The target was TsaB from Helicobacter, a protein required for forming threonylcarbamoyladenosine in tRNA. Its site consisted of helices and adjoining loops, with nonpolar side chains bordered by charged ones. The binder was a 65-residue minibinder that met this surface with two helices.

Target sequence: MRHIDIVLFSASSPLLCGVYENNTLIEQVQSNELLLVALPRVFESLLPTPKQNPAYADSKINAIYYANGPGSFSALKLTHIFLHTLSNLYDIRLFATSSFYFTQSAYIRAFGTSCFYRNENGEISLVQNVNQDVSNQNAINQNTTDSGVMKNNASFFLPQRLDKSAFNLPTEPLYILPPL

Starting binder sequence: NEFSEEQVELFVERMKEISDRMIEHAVERSEDLSPEEKRAMEERMRKQAAAFIERATEELRELFQ

Structure prediction before any mutation:
Amino acid sequence: MRHIDIVLFSASSPLLCGVYENNTLIEQVQSNELLLVALPRVFESLLPTPKQNPAYADSKINAIYYANGPGSFSALKLTHIFLHTLSNLYDIRLFATSSFYFTQSAYIRAFGTSCFYRNENGEISLVQNVNQDVSNQNAINQNTTDSGVMKNNASFFLPQRLDKSAFNLPTEPLYILPPL
Amino acid sequence: NEFSEEQVELFVERMKEISDRMIEHAVERSEDLSPEEKRAMEERMRKQAAAFIERATEELRELFQ
């Protein structure tokens, strides 16, 4: 029997889901659908059912490693409800880390002109009036050289190797509120 | 964007479908159980699943209030 782990990023769009064996990414699925549609559909495609998923028919999902936030409040809550329902029903362990594990950017788009910002101490806050061009650009390594206005947008990815030690946060939604 | 009640109902139905498939798979893999034992196991698992999904449905409905 193959033991597999799932890595899930569903704190914003697109949804990224990876299948890992021996801490190595062996399959990746991406969806631009609304999370209500994408989340159950992606998991259906990975379930060990004999006729629909022959690649996983002799597999056990051991754990799900996921982002607890920051992100859209409704996406975080939906993710929480879905994953905890699965965990309670099927002996699947849950481990959580920050959404910033899935990007090299210090910024993740929130809404409008605001972004979530992670400082050098790992503290996360909501910052305002971030330039519009930050919202849709891949900010790999280059986002640190932008002008004095932080114009970076997160490009999300799944790592080739799963670092399980990074998943040490509570399995509860991380809600970031606007500053006073 | 917030979820509509119709979207929540659809999501819950998909969760039920996922649950049904996983229960069926678990029962099929129980090679050491008699047919009667498999039916009893399936009944217990479906009862548990219904309770958890009902709770999840209630939590989801808070999202559009």
């Amino acid at each position: 029997m193959r033991h597999i782990d799932i890595v899930l990023f569903s704190a914003s769009s697109p949804l990224l889901c990876g299948v890992y064996e021996n801490n190595t990414l062996i399959e990746q699925v991406q969806s631009n659908e609304l999370l209500l549609v994408a989340l159950p559909r992606v998991f259906e495609s990975l379930l060990p059912t004999p006729k629909q998923n022959p690649a996983y028919a002799d597999s056990k999902i051991n754990a799900i490693y996921y982002a607890n936030g920051p992100g859209s409040f409704s996406a975080l809550k939906l993710t929480h409800i879905f994953l905890h329902t699965l965990s309670n029903l099927y002996d699947i362990r849950l481990f959580a880390t920050s959404s910033f594990y899935f990007t090299q950017s210090a910024y993740i788009r929130a809404f409008g002109t605001s972004c979530f910002y992670r400082n050098e101490n790992g503290e996360i806050s909501l910052v305002q009036n971030v330039n519009q061009d930050v919202s849709n650009q891949n900010a790999i390594n280059q986002n640190t050289t932008d002008s004095g206005v932080m114009k970076n947008n997160a490009s999300f990815f799944l790592p080739q190797r799963l670092d399980k030690s990074a998943f040490n946060l509570p399995t509860e939604p991380l809600y970031i509120l606007p500053p006073l | 964007n917030e979820f509509s009640e119709e979207q929540v109902e659809l999501f819950v139905e998909r969760m039920k479908e996922i649950s049904d498939r996983m229960i069926e798979h678990a029962v099929e893999r129980s090679e050491d159980l008699s047919p009667e034992e498999k039916r009893a196991m399936e009944e217990r698992m479906r009862k548990q699943a219904a309770a958890f999904i009902e709770r999840a449905t209630e939590e989801l409905r808070e999202l559009f209030q």

All structures and effects on binding were computational predictions, plausible but never measured. Each variant was compared with the parent sequence, the best design up to that point. Edits always refer to binder residues.

## Variant 1

Arg14Tyr/Gln48Met/Leu63Phe altered both helices. Binder Arg14 had touched target Pro40 and formed a salt bridge with Glu44, close to the like-charged Arg41. Binder Gln48 had grazed target Leu89, and binder Leu63 had rested against target Lys77. The predicted outcome for engagement of the target was no change. The tyrosine hydrogen-bonded to target Arg41, the methionine stayed peripheral, and the phenylalanine added target Phe73. Relief of repulsion may have offset the lost salt bridge.

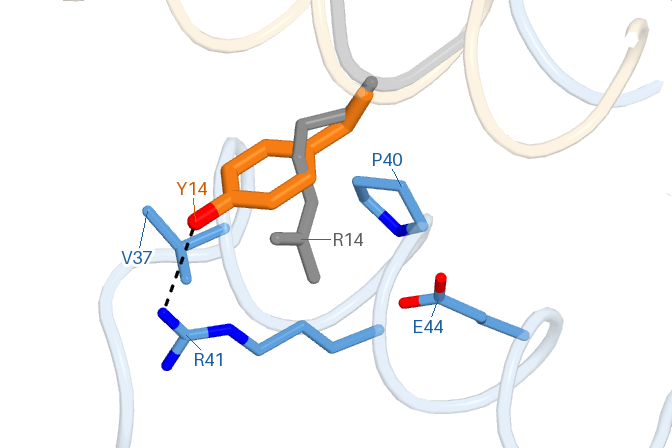
Arg14Tyr, with the old side chain in gray, the new one in orange, and target Val37, Pro40, Arg41 and Glu44 in blue. These views use one predicted model apiece and draw its polar contacts as dashes; the text counts only contacts that most of the models share.

## Variant 2

Glu17Asp/His25Arg shortened an acid near target Glu44 and replaced a histidine hydrogen-bonded to the backbone of target Pro48. Against the target, this variant was predicted to perform on par with the parent sequence. The aspartate made no stable contact, while the arginine added backbone hydrogen bonds to target Ala57 and Ser59. Such bonds compete with water, which may have limited their value.

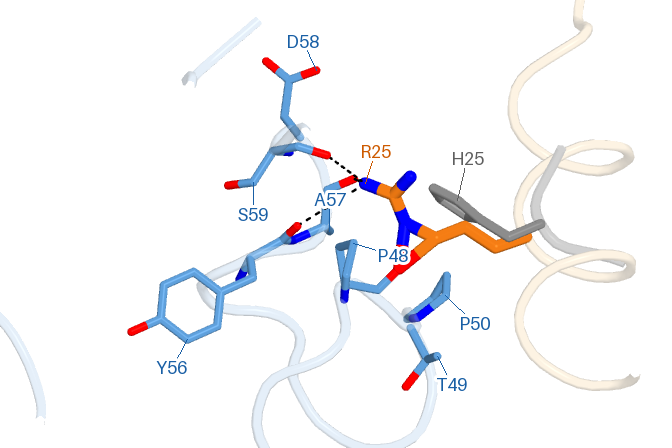
His25Arg beside target Pro48, Ala57, Ser59 and neighboring residues.

## Variant 3

Gln7Met replaced a first-helix glutamine lying against target Leu36. Relative to the parent sequence, it was computed to be neutral for binding. The methionine also reached target Leu34, but binder Phe3 lost target Leu78, suggesting an even trade of nonpolar contacts.

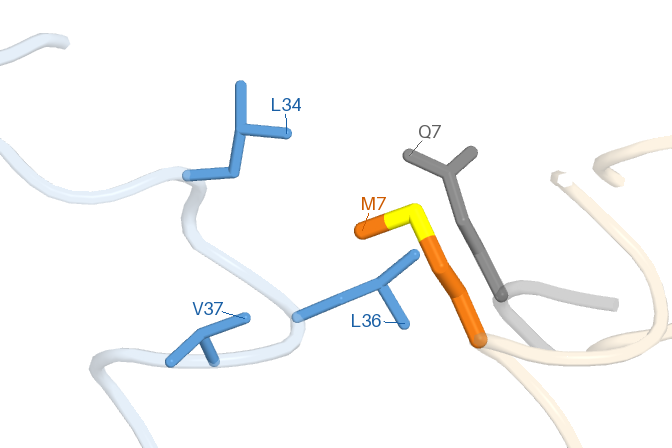
Gln7Met with target Leu34, Leu36 and Val37.

## Variant 4

Arg14Gln/Ser19Tyr removed the arginine paired with target Glu44 and a first-helix serine that shared a backbone hydrogen bond with target Tyr90. The modelled outcome was a loss. The binder could no longer be placed reliably. Crowding by the tyrosine or loss of the arginine's contacts could have been responsible.

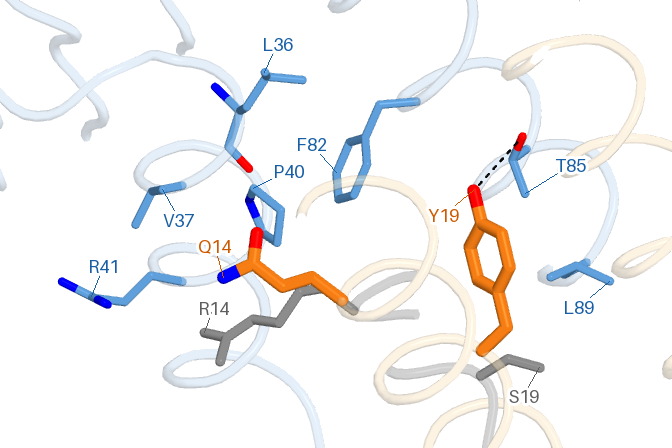
Ser19Tyr and Arg14Gln with target residues including Pro40, Arg41, Phe82 and Leu89.

## Variant 5

Ile23Leu/Glu59Pro/Leu60Ser changed a first-helix residue with no lasting contact and two second-helix residues that touched target Ile81. The variant was expected to perform about as well as the parent sequence. The new leucine met target Tyr90, while the proline and serine largely gave up target Ile81. Gains elsewhere, including binder Phe52 against target Thr85, may have compensated.

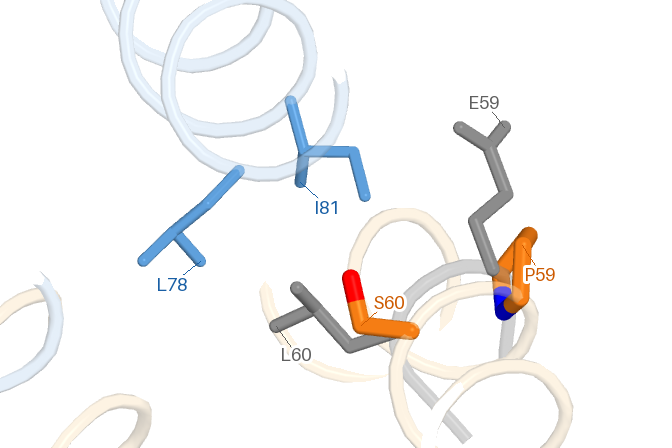
Leu60Ser and Glu59Pro with target Leu78 and Ile81.

## Variant 6

Leu60Phe/Leu63Trp put aromatic rings in place of leucines that touched target Ile81 and Lys77, respectively. The pair was predicted to be neutral for binding. The phenylalanine added target Leu78, the tryptophan added target Tyr175, and binder Glu59 formed a salt bridge with target Lys77. Binder Phe3 lost target Leu78, however, so the extra bulk may partly have redistributed existing packing.

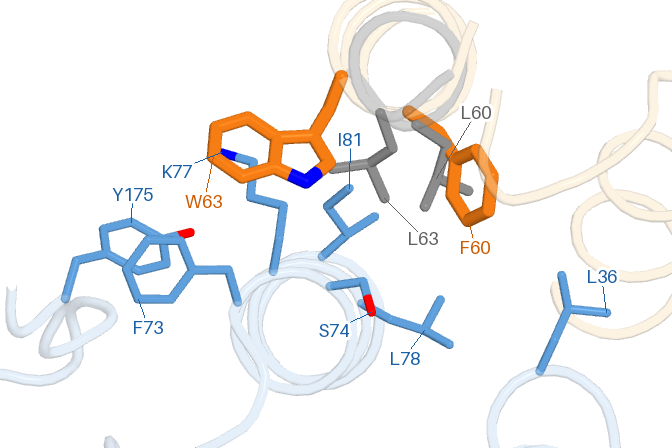
Leu63Trp and Leu60Phe with target residues including Lys77, Leu78, Ile81 and Tyr175.

## Variant 7

Ile53Phe enlarged a second-helix residue that had only brushed target Thr85. The computed outcome for engagement was no change. The ring settled against that threonine, but covering a small, partly polar side chain probably offered little.

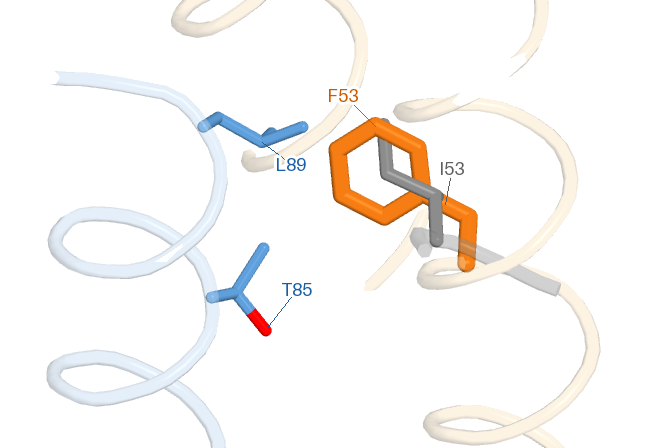
Ile53Phe with target Thr85 and Leu89.

## Variant 8

In Glu2Ser/Phe11Ser/Ala56Val, the glutamate had lacked a stable partner, the phenylalanine had sat among target Leu36, Pro40, Leu78 and Phe82, and the alanine had skimmed target Ile81 and Thr85. The variant was predicted to perform far worse than the parent sequence. No dependable bound arrangement emerged. Removing a ring from a nonpolar cluster was the likeliest cause, although that edit was not tested alone.

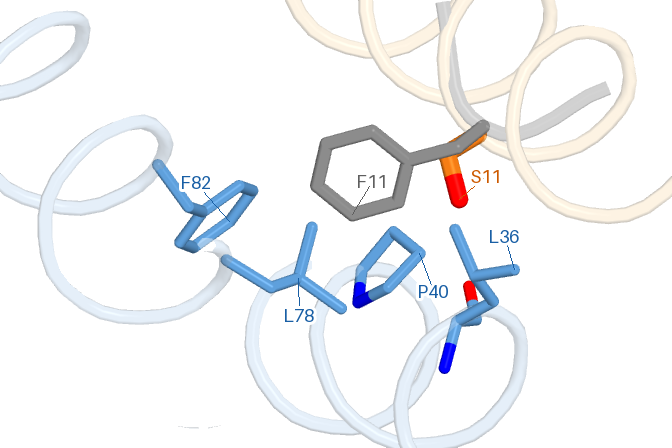
Phe11Ser, with the variant laid onto the earlier design's pose, among target Leu36, Pro40, Leu78 and Phe82.

## Variant 9

Glu59Trp replaced the glutamate lying against target Ile81. Relative to the parent sequence, it was computed to be detrimental to binding. The binder's placement became uncertain. Because proline had been tolerated here in variant 5, the indole's bulk was a more plausible cause than the missing charge.

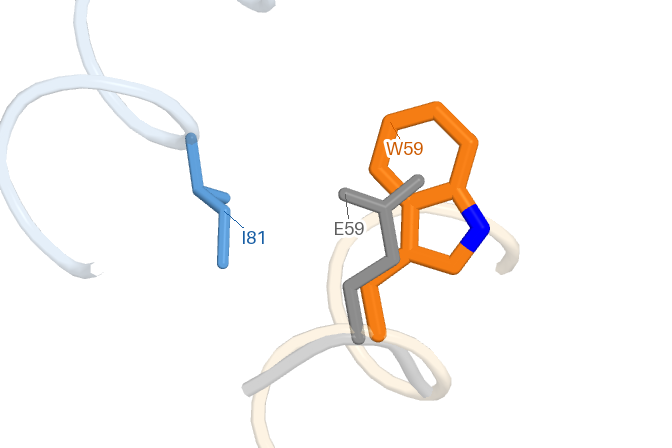
Glu59Trp beside target Ile81.

## Variant 10

Gln7Lys introduced a positive charge where glutamine had touched target Leu36. The predicted outcome was no change. Like methionine before it, the lysine contacted target Leu34 and Leu36, suggesting that this position accepted long, flexible side chains of differing polarity.

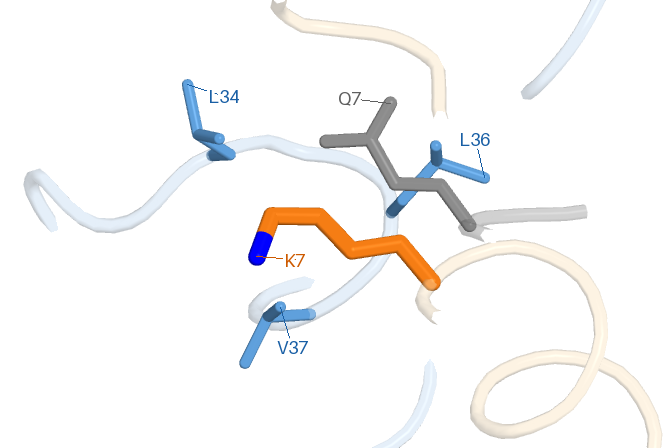
Gln7Lys with target Leu34, Leu36 and Val37.

## Variant 11

Leu63Gly removed the side chain resting on target Lys77, near the binder's C-terminus. The variant was predicted to perform better than the parent sequence and took its place. The glycine made only slight contact, but binder Glu62 gained a backbone hydrogen bond with target Lys77, while binder Arg14 lost its salt bridge. A more flexible helix end may have let the backbone approach the lysine.

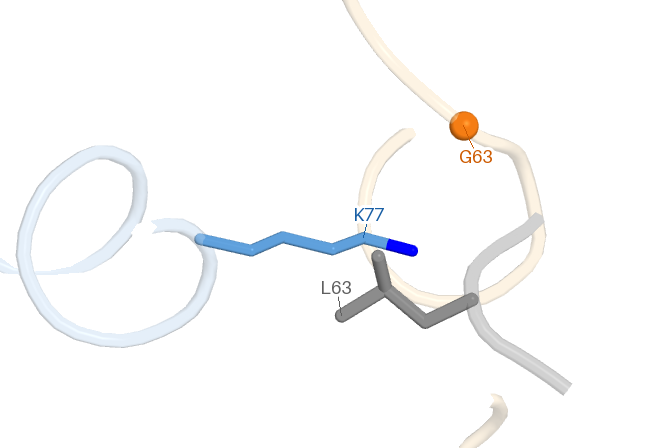
Leu63Gly beside target Lys77, with the old binder laid onto the new pose.

## Variant 12

Phe64Met replaced a second-helix ring that, in the new parent sequence, lay against target Lys77 and Tyr175. The edit was expected to be detrimental to binding. The methionine found no lasting partner, and distant contacts also lapsed, including binder Ser19 with target Tyr90 and binder Phe52 with target Leu89. The ring may have steadied the binder's overall position.

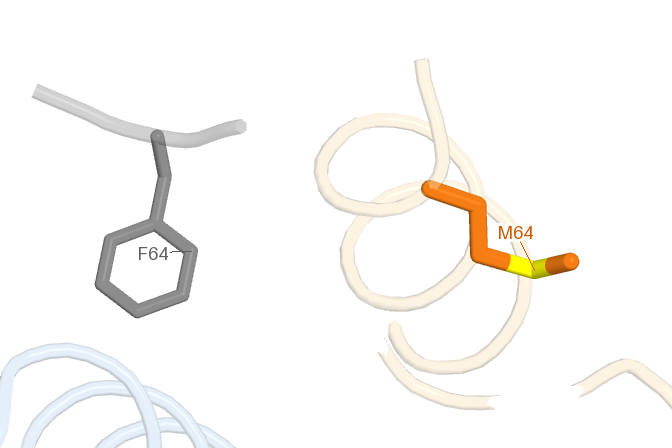
Phe64Met, with the old binder laid onto the new pose and no target residue near enough to draw.

## Variant 13

Arg21Ala/Leu60Ile trimmed a first-helix arginine touching target Leu47 and reshaped the leucine touching target Ile81. The predicted outcome was a large improvement, and both edits joined Leu63Gly in the parent sequence. The alanine scarcely reached target Leu47, whereas the isoleucine spanned target Leu36, Leu78 and Ile81. Its branching may have fitted that nonpolar patch better, though removing the long, charged arginine could also have contributed.

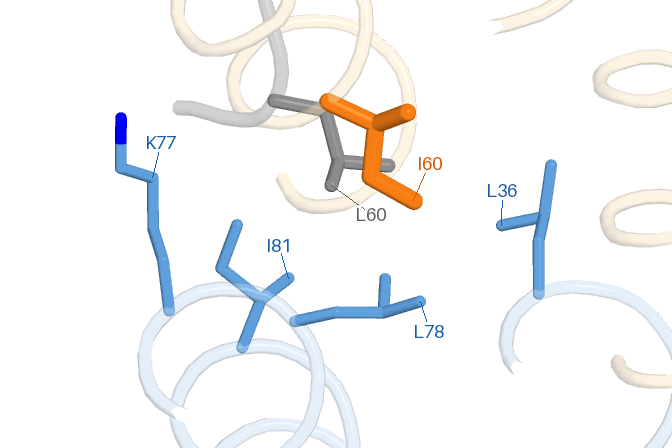
Leu60Ile with target Leu36, Lys77, Leu78 and Ile81.

## Variant 14

In Arg14Glu/Gln48Pro/Ala49Met, the arginine had contacted target Pro40 and Arg41 and again paired with Glu44, while the glutamine and alanine had grazed target Asn88 and Leu89, respectively. The variant was computed to perform far worse than the parent sequence. It yielded no trustworthy complex. An acid facing target Glu44 and a proline within the second helix were both plausible causes.

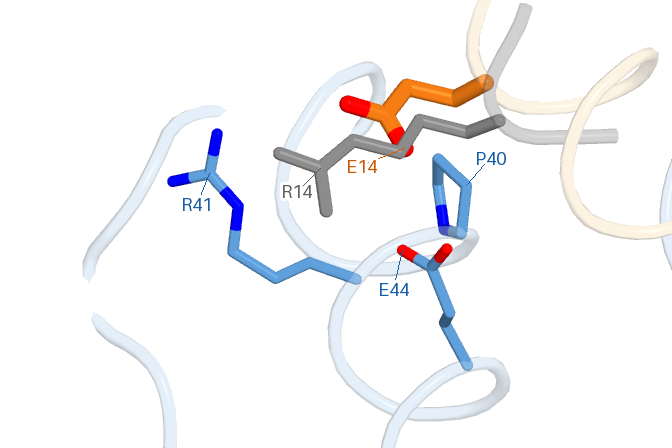
Arg14Glu with target Pro40, Arg41 and Glu44.

## Variant 15

Phe3Trp/Leu10Val/Phe64Met altered both ends of the binder. Its loop residue Phe3 had touched target Leu34 and Leu36, its Leu10 target Val37, and its Phe64 target Ser74, Lys77 and Leu78. The combination was predicted to be strongly detrimental to binding. The tryptophan shifted to target Leu36, Ser74 and Leu78, and neither the valine nor the methionine held a contact. Given variant 12, Phe64Met probably explained part of the loss.

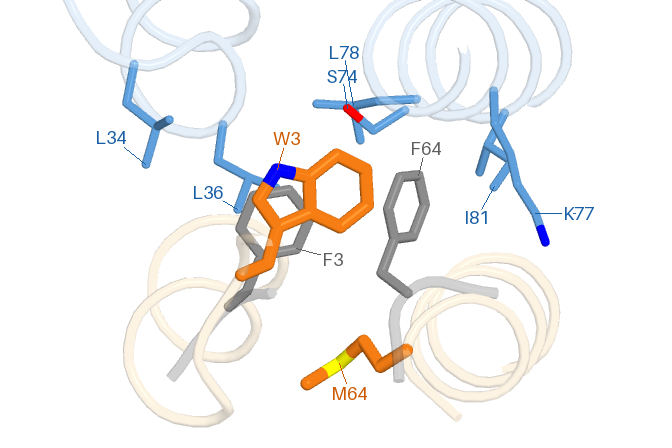
Phe3Trp and Phe64Met with target residues including Leu34, Leu36, Ser74, Lys77 and Leu78.

## Variant 16

Gly63Leu restored the original leucine where glycine now shared a backbone hydrogen bond with target Lys77. The modelled outcome for engagement was a loss. The leucine touched target Ser74 and Lys77 without that bond, and binder Glu2, Gln7 and Leu10 lost contacts. As in variant 11, backbone access to the lysine seemed to matter in this setting.

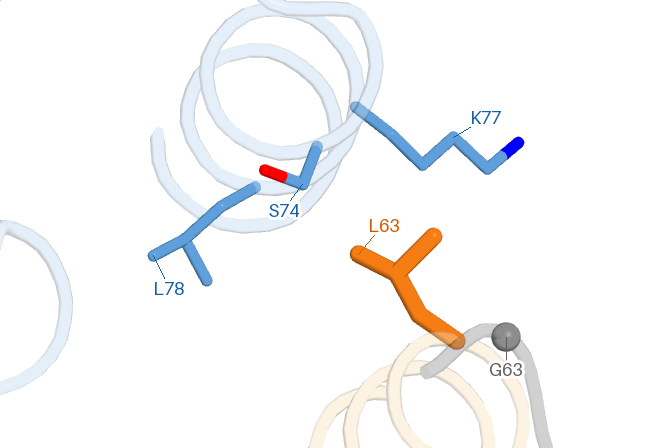
Gly63Leu with target Ser74, Lys77 and Leu78.

## Variant 17

Glu2Met/Met15Gln/Phe52Asp replaced a glutamate hydrogen-bonded to target Ser74, a methionine against target Phe82 and Thr85, and a ring against target Asn88 and Leu89. The variant was predicted to perform far worse than the parent sequence. The hydrogen bond vanished, the glutamine kept the old methionine's partners, and the aspartate made only glancing contact. Placing polar groups against largely nonpolar surfaces was probably costly, though the edits were not separated.

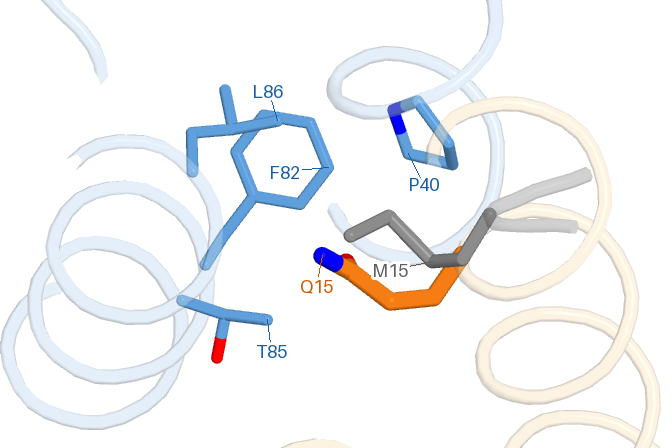
Met15Gln with target Pro40, Phe82, Thr85 and Leu86.

## Variant 18

Arg14Tyr/His25Gln/Gly63Leu changed the arginine paired with target Glu44, a histidine now only brushing target Pro48 and Ala57, and the glycine bonded to target Lys77. The combination was predicted to be beneficial for binding and was carried forward. The tyrosine lay across target Pro40, Arg41 and Glu44, the glutamine hydrogen-bonded to the backbone of target Pro48, and the leucine met target Lys77 and Leu78. Gly63Leu alone had been unfavorable and Arg14Tyr had belonged to a neutral variant, so the gain presumably depended on His25Gln or on the surrounding sequence.

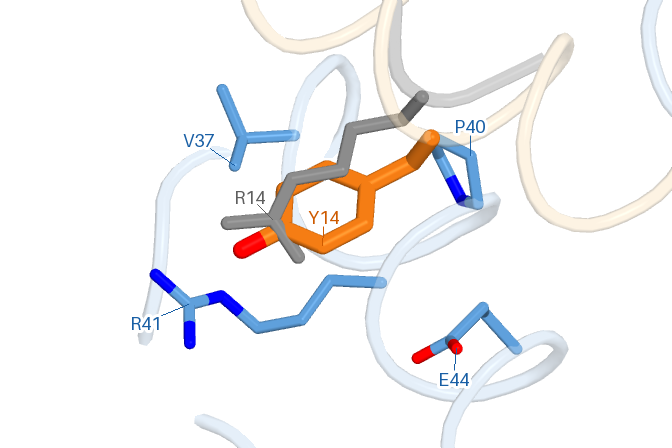
Arg14Tyr with target Val37, Pro40, Arg41 and Glu44.

## Final design

Variant 18 was the best design and was predicted to engage the target far better than the start, with a confidently modelled interface. Its net edits were Arg14Tyr/Arg21Ala/His25Gln/Leu60Ile.

Final binder sequence: NEFSEEQVELFVEYMKEISDAMIEQAVERSEDLSPEEKRAMEERMRKQAAAFIERATEEIRELFQ

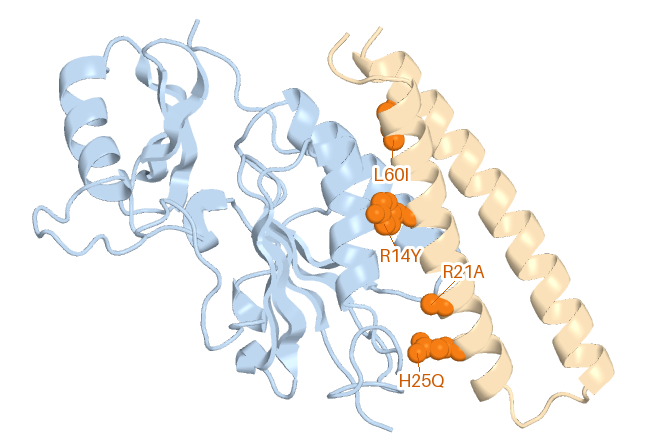
The final complex, with the target in pale blue, the binder in pale orange, and side chains that differ from the start as orange spheres.

The predictions favored a mainly nonpolar binder face. Binder Phe3, Leu10, Phe11, Met15 and Ile18 covered the target from Leu34 to Glu44, along with its Phe82 and Thr85. On the second helix, binder Phe52 met target Leu89, and a branched Ile60, introduced together with Ala21, fitted target Leu36, Leu78 and Ile81. Toward the edges, the favored design laid binder Tyr14 across target Arg41 and Glu44, while binder Ser19, Gln25 and Arg29 hydrogen-bonded to target loops.

At binder position 63, the choice between glycine and leucine depended on context. Phenylalanine was preferred to methionine at 64, although it was not among the final contacts. The predictions disfavored tryptophan at 59, as well as combinations placing polar residues at 11, 15 or 52, glutamate or glutamine at 14, tyrosine at 19, or proline at 48. Added contacts alone, as at positions 7 and 53, brought no predicted benefit.